The target is the methicillin resistance regulatory protein MecI.

Target sequence: MGKKQNKSTQMKPTDGEQEILSALWALEKATVRQVYTELSGKRDVGYTTVLKLMQIMFEKGLLDRDETSRSHMYWPRQKAQVTQRRLVNDFVQKVFGGSTGKLVLNALSTKKATPAEIADIRKMLDEMGADE

Starting antibody Fv, its heavy chain (HC) and light chain (LC) each numbered sequentially: VH: EVQLQQSGAELVRPGALVKLSCKASGFTISTYFMHWVKQRPEQGLEWIGRIFPLEDYRIYDPKFQGKASITADTSSNTAYLQLSSLTSEDTAVYYCARVLPFTEDDYLDYWGQGTSVTVSS VL: DIQMTQSPASLSVSVGETVTITCRASENIGNKLAWYQQKQGKSPQLLVYAASNLADGVPSRFSGSGSGTQYSLKINSLQSEDFGNYYCQHGNADPPITFGGGTKLEIK

Here is the predicted structure of the unmutated complex.
């Protein structure tokens, strides 16, 4: 319960760390080489940079790794939803004064949601209202 | 070729502050871990800490928290070690070292020549 | 913290002999171990990393072995340039990196 959970729960990823987390959520488990290949298709990034960031992220408790082979396999310690909720909460506090409603309205105003996404949002809102 | 050139010897009084430099050539420090290691006379090696200059990410041995400050200037390709509130226990040779590339753990493949710091009482 | 215990502390041997230096870690370090050579008045130089990989330019008479908590550096057919101090190191920064206490290799 103690040190491991506290360490990973309180850490906020840097922009570079968030990119690596997003790649690993898609890959599930990956070597440094595989993460590098995923990221280098999107932007100019060095192999050594990815390697050192993933080493740091393992040390910080953002990643776990399997060391049984020469090329270690890494995966995120926390599921995407947990990290995403933490980032959303921080963004709500810092930018929208704690107002989840302002964040949601701004997000929907600036990005086009798909019909499937709209349906999911409606369902969620309906379920919240049903508890009243 | 890869070289780490450290600043010259320091003779300082107790309570003073000193800043040591480690200039790299043959590689760019921004994407490497740069380490600092202490060696007191006729004693072994003590790890002080390391920096990842690209992210300004630093980690120290707890024994050196408050004593040592590691920084880097990527424009001059130089790492620095600042030691504060010097005592006779700080009399040592201080090495900078680079992490071996292409490994996922810390092994130190190139070392500077060392800087001798003497704290006279 | 991981304690690294080297033995022996010193060794007096002749050129041509085979030498083994050991390093014990206080916990399993998963082969994250390096060996360094430091000749008098010089900086340390990497010999072995990840327990058994020779660094570039290191003569094949050096070899590293071990796993778990126990590791060894072996020097076959000792040469006059091999005298000096030897240190092991575990390769993680958390817990902090620690070095063994060293082994002084002297000519007999």
């Amino acid at each position: 319960m103690g040190k491991k959970q506290n360490k990973s729960t309180q850490m906020k990823p840097t922009d570079g760390e968030q990119e690596i987390l997003s790649a690993l959520w898609a890959l599930e488990k990956a070597t440094v080489r595989q993460v590098y290949t995923e990221l280098s298709g999107k932007r100019d990034v060095g192999y050594t940079t990815v390697l050192k960031l993933m080493q740091i992220m393992f040390e910080k408790g953002l990643l776990d790794r399997d060391e049984t082979s020469r090329s270690h396999m890494y995966w995120p310690r926390q599921k995407a939803q947990v990290t995403q909720r933490r980032l959303v909460n921080d963004f709500v506090q810092k930018v929208f004064g704690g107002s989840t409603g302002k964040l949601v309205l701004n997000a929907l105003s600036t990005k086009k949601a798909t019909p499937a996404e709209i349906a999911d949002i409606r369902k969620m809102l309906d379920e919240m209202g049903a508890d009243e | 070729e890869v070289q780490l050139q450290q600043s010259g010897a320091e003779l300082v009084r107790p309570g003073a502050l000193v800043k040591l430099s480690c200039k790299a050539s043959g590689f760019t420090i921004s994407t490497y871990f740069m380490h600092w290691v202490k060696q007191r006379p006729e004693q072994g090696l003590e790890w002080i800490g390391r920096i990842f200059p690209l992210e300004d990410y630093r980690i120290y041995d707890p024994k050196f928290q408050g004593k040592a400050s590691i920084t880097a200037d990527t424009s001059s390709n130089t790492a620095y070690l600042q030691l504060s509130s010097l005592t006779s226990e700080d009399t040592a040779v201080y090495y900078c070292a680079r992490v071996l590339p292409f490994t996922e753990d810390d092994y130190l493949d190139y070392w500077g020549q060392g800087t001798s710091v003497t704290v006279s009482s | 913290d991981i304690q690294m215990t080297q033995s022996p502390a010193s060794l007096s041997v002749s050129v041509g002999e085979t030498v083994t230096i050991t390093c014990r870690a206080s916990e399993n370090i998963g082969n994250k171990l390096a060996w360094y050579q430091q000749k008098q008045g010089k900086s340390p130089q990497l010999l072995v990393y990840a327990a058994s990989n020779l660094a570039d330019g290191v003569p094949s008479r050096f070899s590293g072995s071990g796993s778990g908590t126990q590791y060894s550096l072996k020097i076959n057919s000792l040469q006059s340039e091999d005298f000096g101090n030897y240190y092991c190191q575990h390769g993680n920064a958390d817990p902090p990196i620690t070095f063994g206490g060293g082994t002084k290799l002297e000519i007999k």

All structures and binding changes here are computed, not measured at the bench.

What happens when the starting design receives HC F33D/L100D/D105Y and LC D94L?

Prediction: The mutant ranks far lower, so the start remains the incumbent, the best design so far. HC F33 packs against target K52, Q55 and I56, and HC D105 forms a salt bridge with target R65; the other two positions only graze MecI. Losing the ring or the charge could be costly, but the mutant has no reliable pose to inspect.

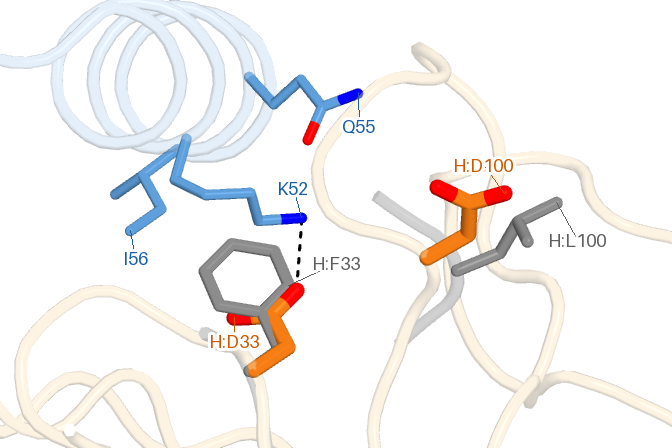
HC F33D/L100D near target K52, Q55 and I56, with old side chains gray, new ones orange and target residues blue. Each close-up shows one of several predicted models, with close polar atoms joined by dashes; the description keeps to bonds found in a majority of the models.

How does HC F33S/Y57E/E104L fare?

Prediction: It is strongly disfavored by the calculation. In the incumbent, HC Y57 rests on target I56 and K60, while HC E104 lies against target V32, L51 and H72 and hydrogen-bonds to Y74. The mutations remove aromatic surface and a polar tip together, and no dependable pose emerges to apportion blame.

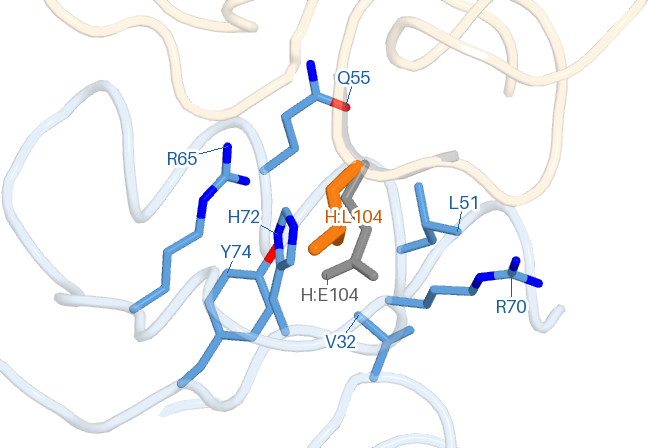
HC E104L overlaid on the incumbent's pose, among target V32, L51, R65, H72 and Y74.

What about HC Y57D/E104D with LC N92G?

Prediction: The predicted effect is large and negative. HC 104 stays acidic but shortens, LC 92 loses a side chain that brushes target R65, and HC 57 trades its ring for a charge. An acid seems a poor partner for the hydrophobic target I56, though the pose is too uncertain to confirm this.

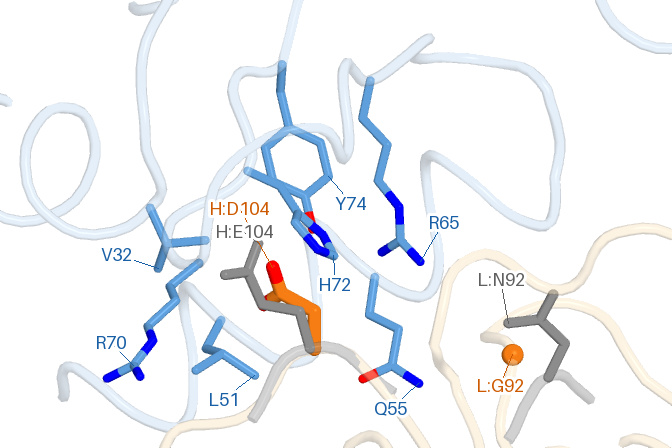
HC E104D and LC N92G overlaid on the incumbent's pose, near target R65, H72 and Y74.

What does HC V99D do alone?

Prediction: This mutant is predicted to bind more tightly and becomes the incumbent. Valine hardly reaches target K52, whereas aspartate forms a salt bridge with it. Elsewhere, HC E55 gains a hydrogen bond to target T14, while HC F102 leaves target Y47 and HC D106 loses its bond to target Q55. Pairing the lysine's positive charge probably outweighs those losses.

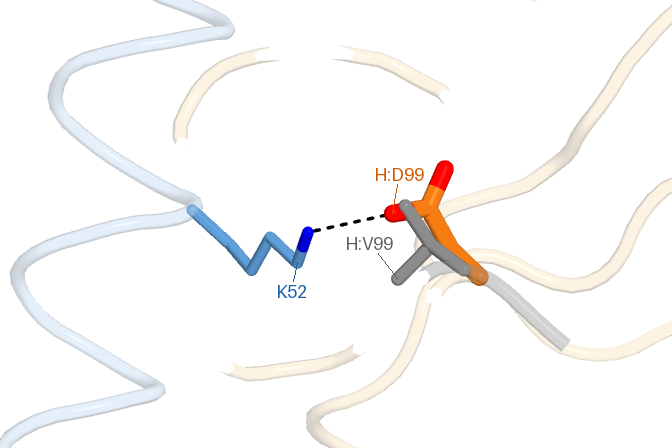
HC V99D beside target K52.

Where does HC D99E/T103M/E104T/D105Y land?

Prediction: It ranks below the incumbent. HC E99 and M103 preserve the salt bridge and backbone hydrogen bond to target K52. HC T104, however, gives up target V32, L51, H72 and Y74 for Q55, and HC Y105 exchanges the bridge to target R65 for hydrogen bonds to E67 and H72. The new contacts may not repay the loss of both acids.

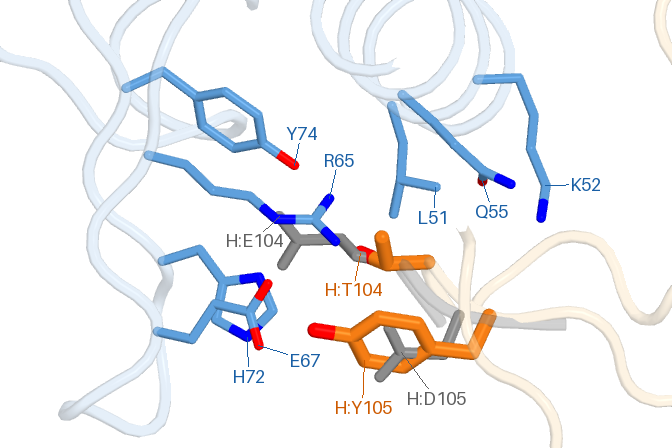
HC E104T/D105Y among target Q55, R65, E67, H72 and Y74.

What follows from HC T31S/F33R/P101K?

Prediction: The combination is computed to be highly unfavorable. HC S31 gains a hydrogen bond to target T49, and HC R33 bridges to target E59, but its packing on K52 disappears, as does the bridge from HC D105 to target R65. HC K101, like the proline, only skims target T48, L51 and K52. Added positive charge near that lysine may be the trouble.

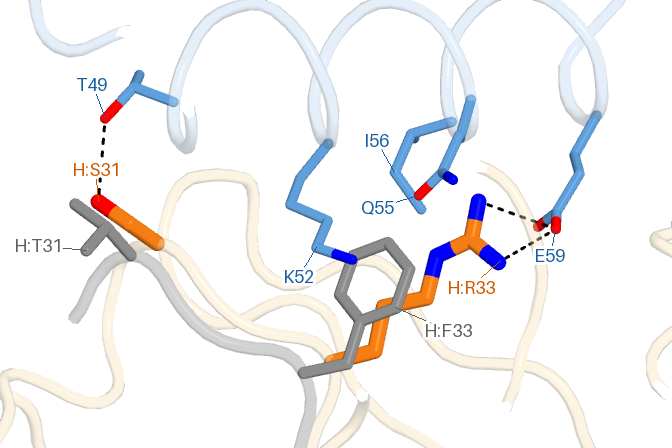
HC T31S/F33R near target T49, K52, Q55, I56 and E59.

What is the effect of HC D99E by itself?

Prediction: The mutant is predicted to bind more weakly. The salt bridge to target K52 survives, and some hydrogen bonds appear elsewhere, but HC F33 loses target Q55, HC F52 loses target L53, and HC D105 loses target R65. The extra methylene apparently shifts the surrounding fit, so length matters as well as charge.

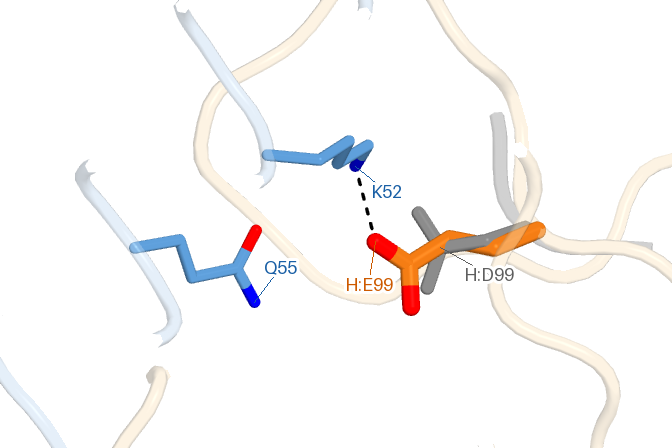
HC D99E with target K52 and Q55.

How is HC L54F/P101Y/D106V received?

Prediction: The calculation heavily disfavors it. HC F54 packs more fully on target T49 than leucine does, HC Y101 makes the same faint contacts as proline, and HC V106 removes a negative charge close to target E59. These changes look harmless or helpful, so the contacts do not explain the result.

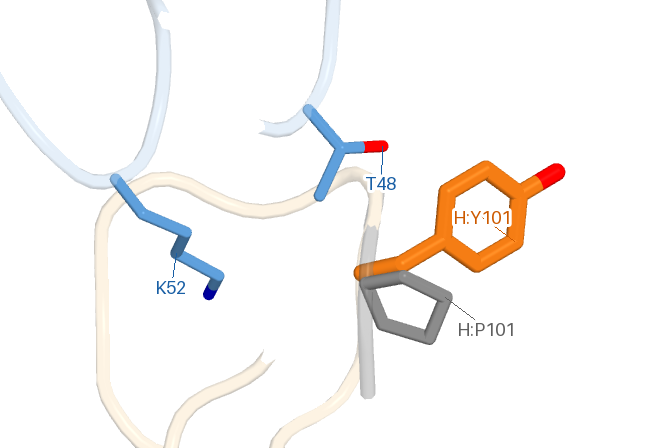
HC P101Y beside target T48 and K52.

What comes of reversing a charge with HC E55R?

Prediction: The mutant falls far down the ranking. HC E55 sits near the like-charged target E17, which might seem to invite arginine, but it also hydrogen-bonds to target T14 and packs on L53. No trustworthy pose remains. Perhaps the longer, positive side chain cannot reproduce that fit.

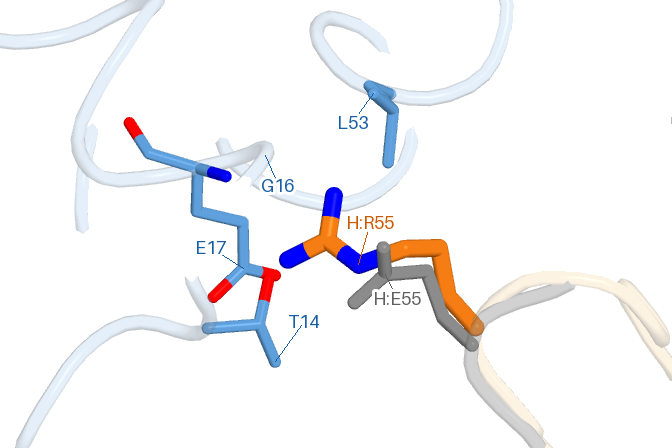
HC E55R overlaid on the incumbent's pose, near target T14, E17 and L53.

What happens with HC Y57F/E104D and LC G30N/A93T?

Prediction: The predicted effect is positive, and this mutant is the new incumbent. HC F57 loses a hydrogen bond to target E59 but stays packed on I56 and K60. HC D104 releases target V32, keeps Y74, and adds hydrogen bonds to H72 and, through backbone, Q55 and R65. The LC mutations make only glancing contacts, while HC E55 gains a salt bridge to target K60.

No mutation can take sole credit. Still, HC E104D also appears in the disfavored mutant with HC Y57D, which suggests that keeping a ring at HC 57 matters.

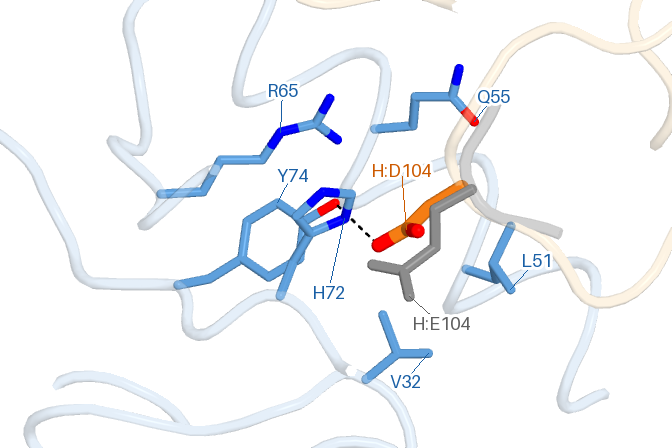
HC E104D among target L51, Q55, R65, H72 and Y74.

How does HC P101S/T103S with LC P95K compare?

Prediction: It ranks about level, and the incumbent stays. HC S103 makes the same backbone hydrogen bond to target K52 as threonine, consistent with a contact that depends little on the side chain. HC S101 and LC K95 barely reach MecI, where the prolines make no steady contact. A new hydrogen bond from LC T93 to target Q55 brings no evident net gain.

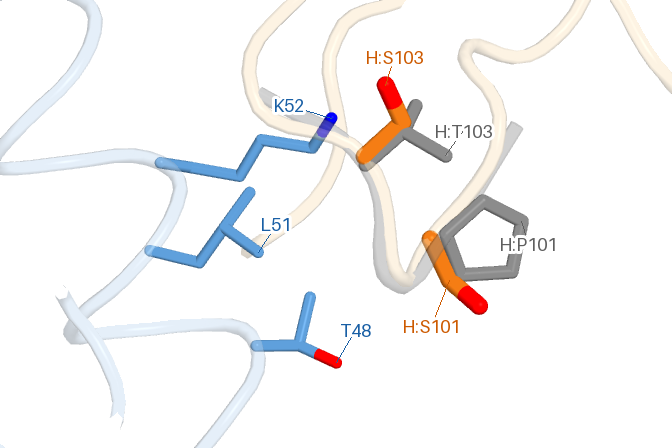
HC P101S/T103S near target T48, L51 and K52.

And HC F52L/D105P with LC N92S?

Prediction: This set is computed to be unfavorable. HC L52 holds target K52 and I56 but loses L53, and HC P105 cannot bridge to target R65; LC S92 remains marginal. Nearby, HC T103 and D104 lose backbone hydrogen bonds to target K52 and R65, respectively, possibly because proline reshapes the loop.

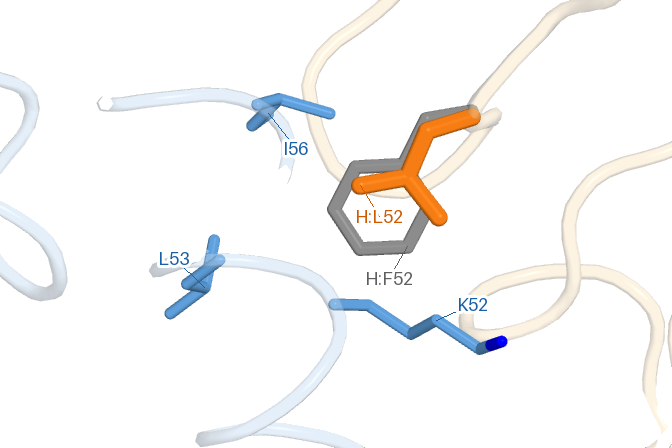
HC F52L against target K52, L53 and I56.

What results from HC F33L/P101S/T103S?

Prediction: It is favored by the calculation and replaces the incumbent. HC L33 keeps only target I56 from the phenylalanine's contacts, while HC S101 gains a backbone hydrogen bond to target T48 and HC S103 retains the one to K52. HC T31 and L54 settle onto target T49 and L53, respectively.

Since the same serines are neutral alongside LC P95K, the smaller hydrophobe may let the loops sit closer, but HC F33L is never tested alone.

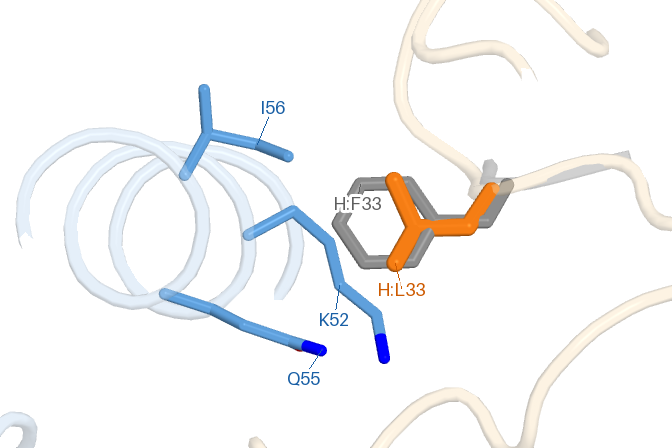
HC F33L near target K52, Q55 and I56.

Where does HC F52M/E55W/F57H/R58N stand?

Prediction: It ranks far lower, with no well-defined pose. In the incumbent, HC F52 and F57 share target I56, HC E55 links target T14 and K60, and HC R58 makes no lasting contact. Replacing both phenyl rings and the acid probably disrupts too much of this patch.

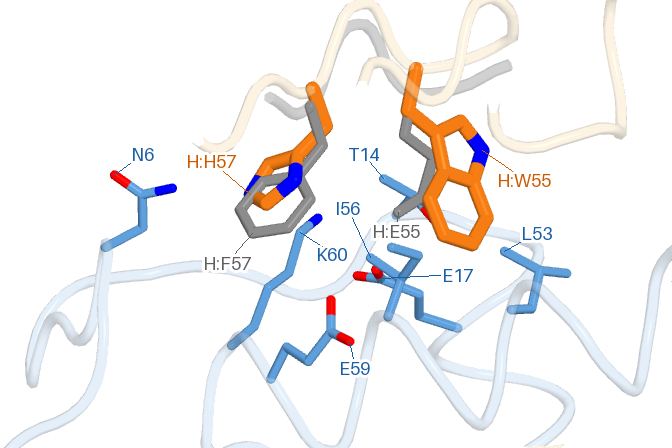
HC E55W/F57H overlaid on the incumbent's pose, near target T14, L53, I56 and K60.

What does HC R50L do?

Prediction: The mutant is predicted to bind much more weakly, and the incumbent stands. HC R50 forms a salt bridge with target E59, which leucine cannot supply. The mutant's pose is unresolved, but as a lone mutation it suggests that this charge pair is an important anchor.

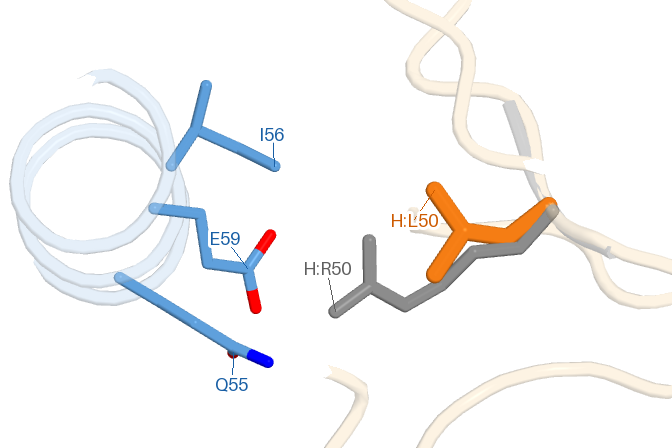
HC R50L overlaid on the incumbent's pose, near target Q55, I56 and E59.

The best design overall carries HC F33L/Y57F/V99D/P101S/T103S/E104D and LC G30N/A93T. It ranks far above the start, with a moderately confident predicted interface.

Final sequence: VH: EVQLQQSGAELVRPGALVKLSCKASGFTISTYLMHWVKQRPEQGLEWIGRIFPLEDFRIYDPKFQGKASITADTSSNTAYLQLSSLTSEDTAVYYCARDLSFSDDDYLDYWGQGTSVTVSS VL: DIQMTQSPASLSVSVGETVTITCRASENINNKLAWYQQKQGKSPQLLVYAASNLADGVPSRFSGSGSGTQYSLKINSLQSEDFGNYYCQHGNTDPPITFGGGTKLEIK

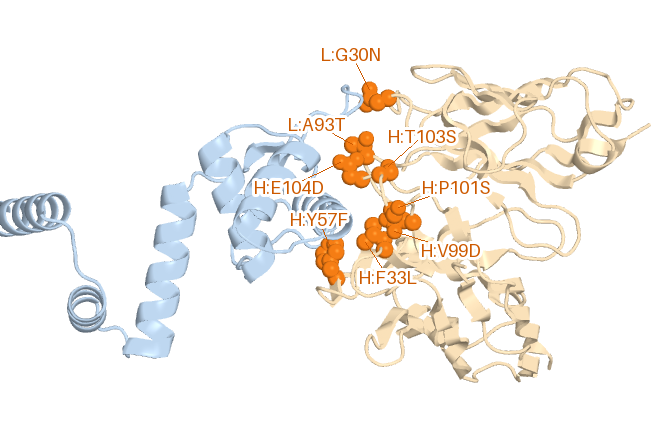
The final complex, with the target pale blue, the binder pale orange and side chains that differ from the start as orange spheres.

What, then, does MecI want from a binder? The predictions favor charged partners along the target helix carrying K52, E59 and K60: aspartate rather than glutamate at HC 99 for K52, arginine at HC 50 for E59, and glutamate at HC 55 for K60 and nearby T14. These positions have the clearest support, from single mutations.

On the less direct evidence of combined mutations, they favor hydrophobic cover over target L53 and I56, with leucine at HC 33 and phenylalanine at HC 52 and 57. Aspartates at HC 104 and 105 suit target R65, with HC 104 also bonding to H72 and Y74. Serines at HC 101 and 103 are compatible with backbone bonds to target T48 and K52.

The calculations argue against charged or small polar residues at HC 33, acids at HC 57, and removing the charges at HC 50, 55, 104 or 105. Even a nearby like charge is not reason enough to replace a residue whose other contacts fit.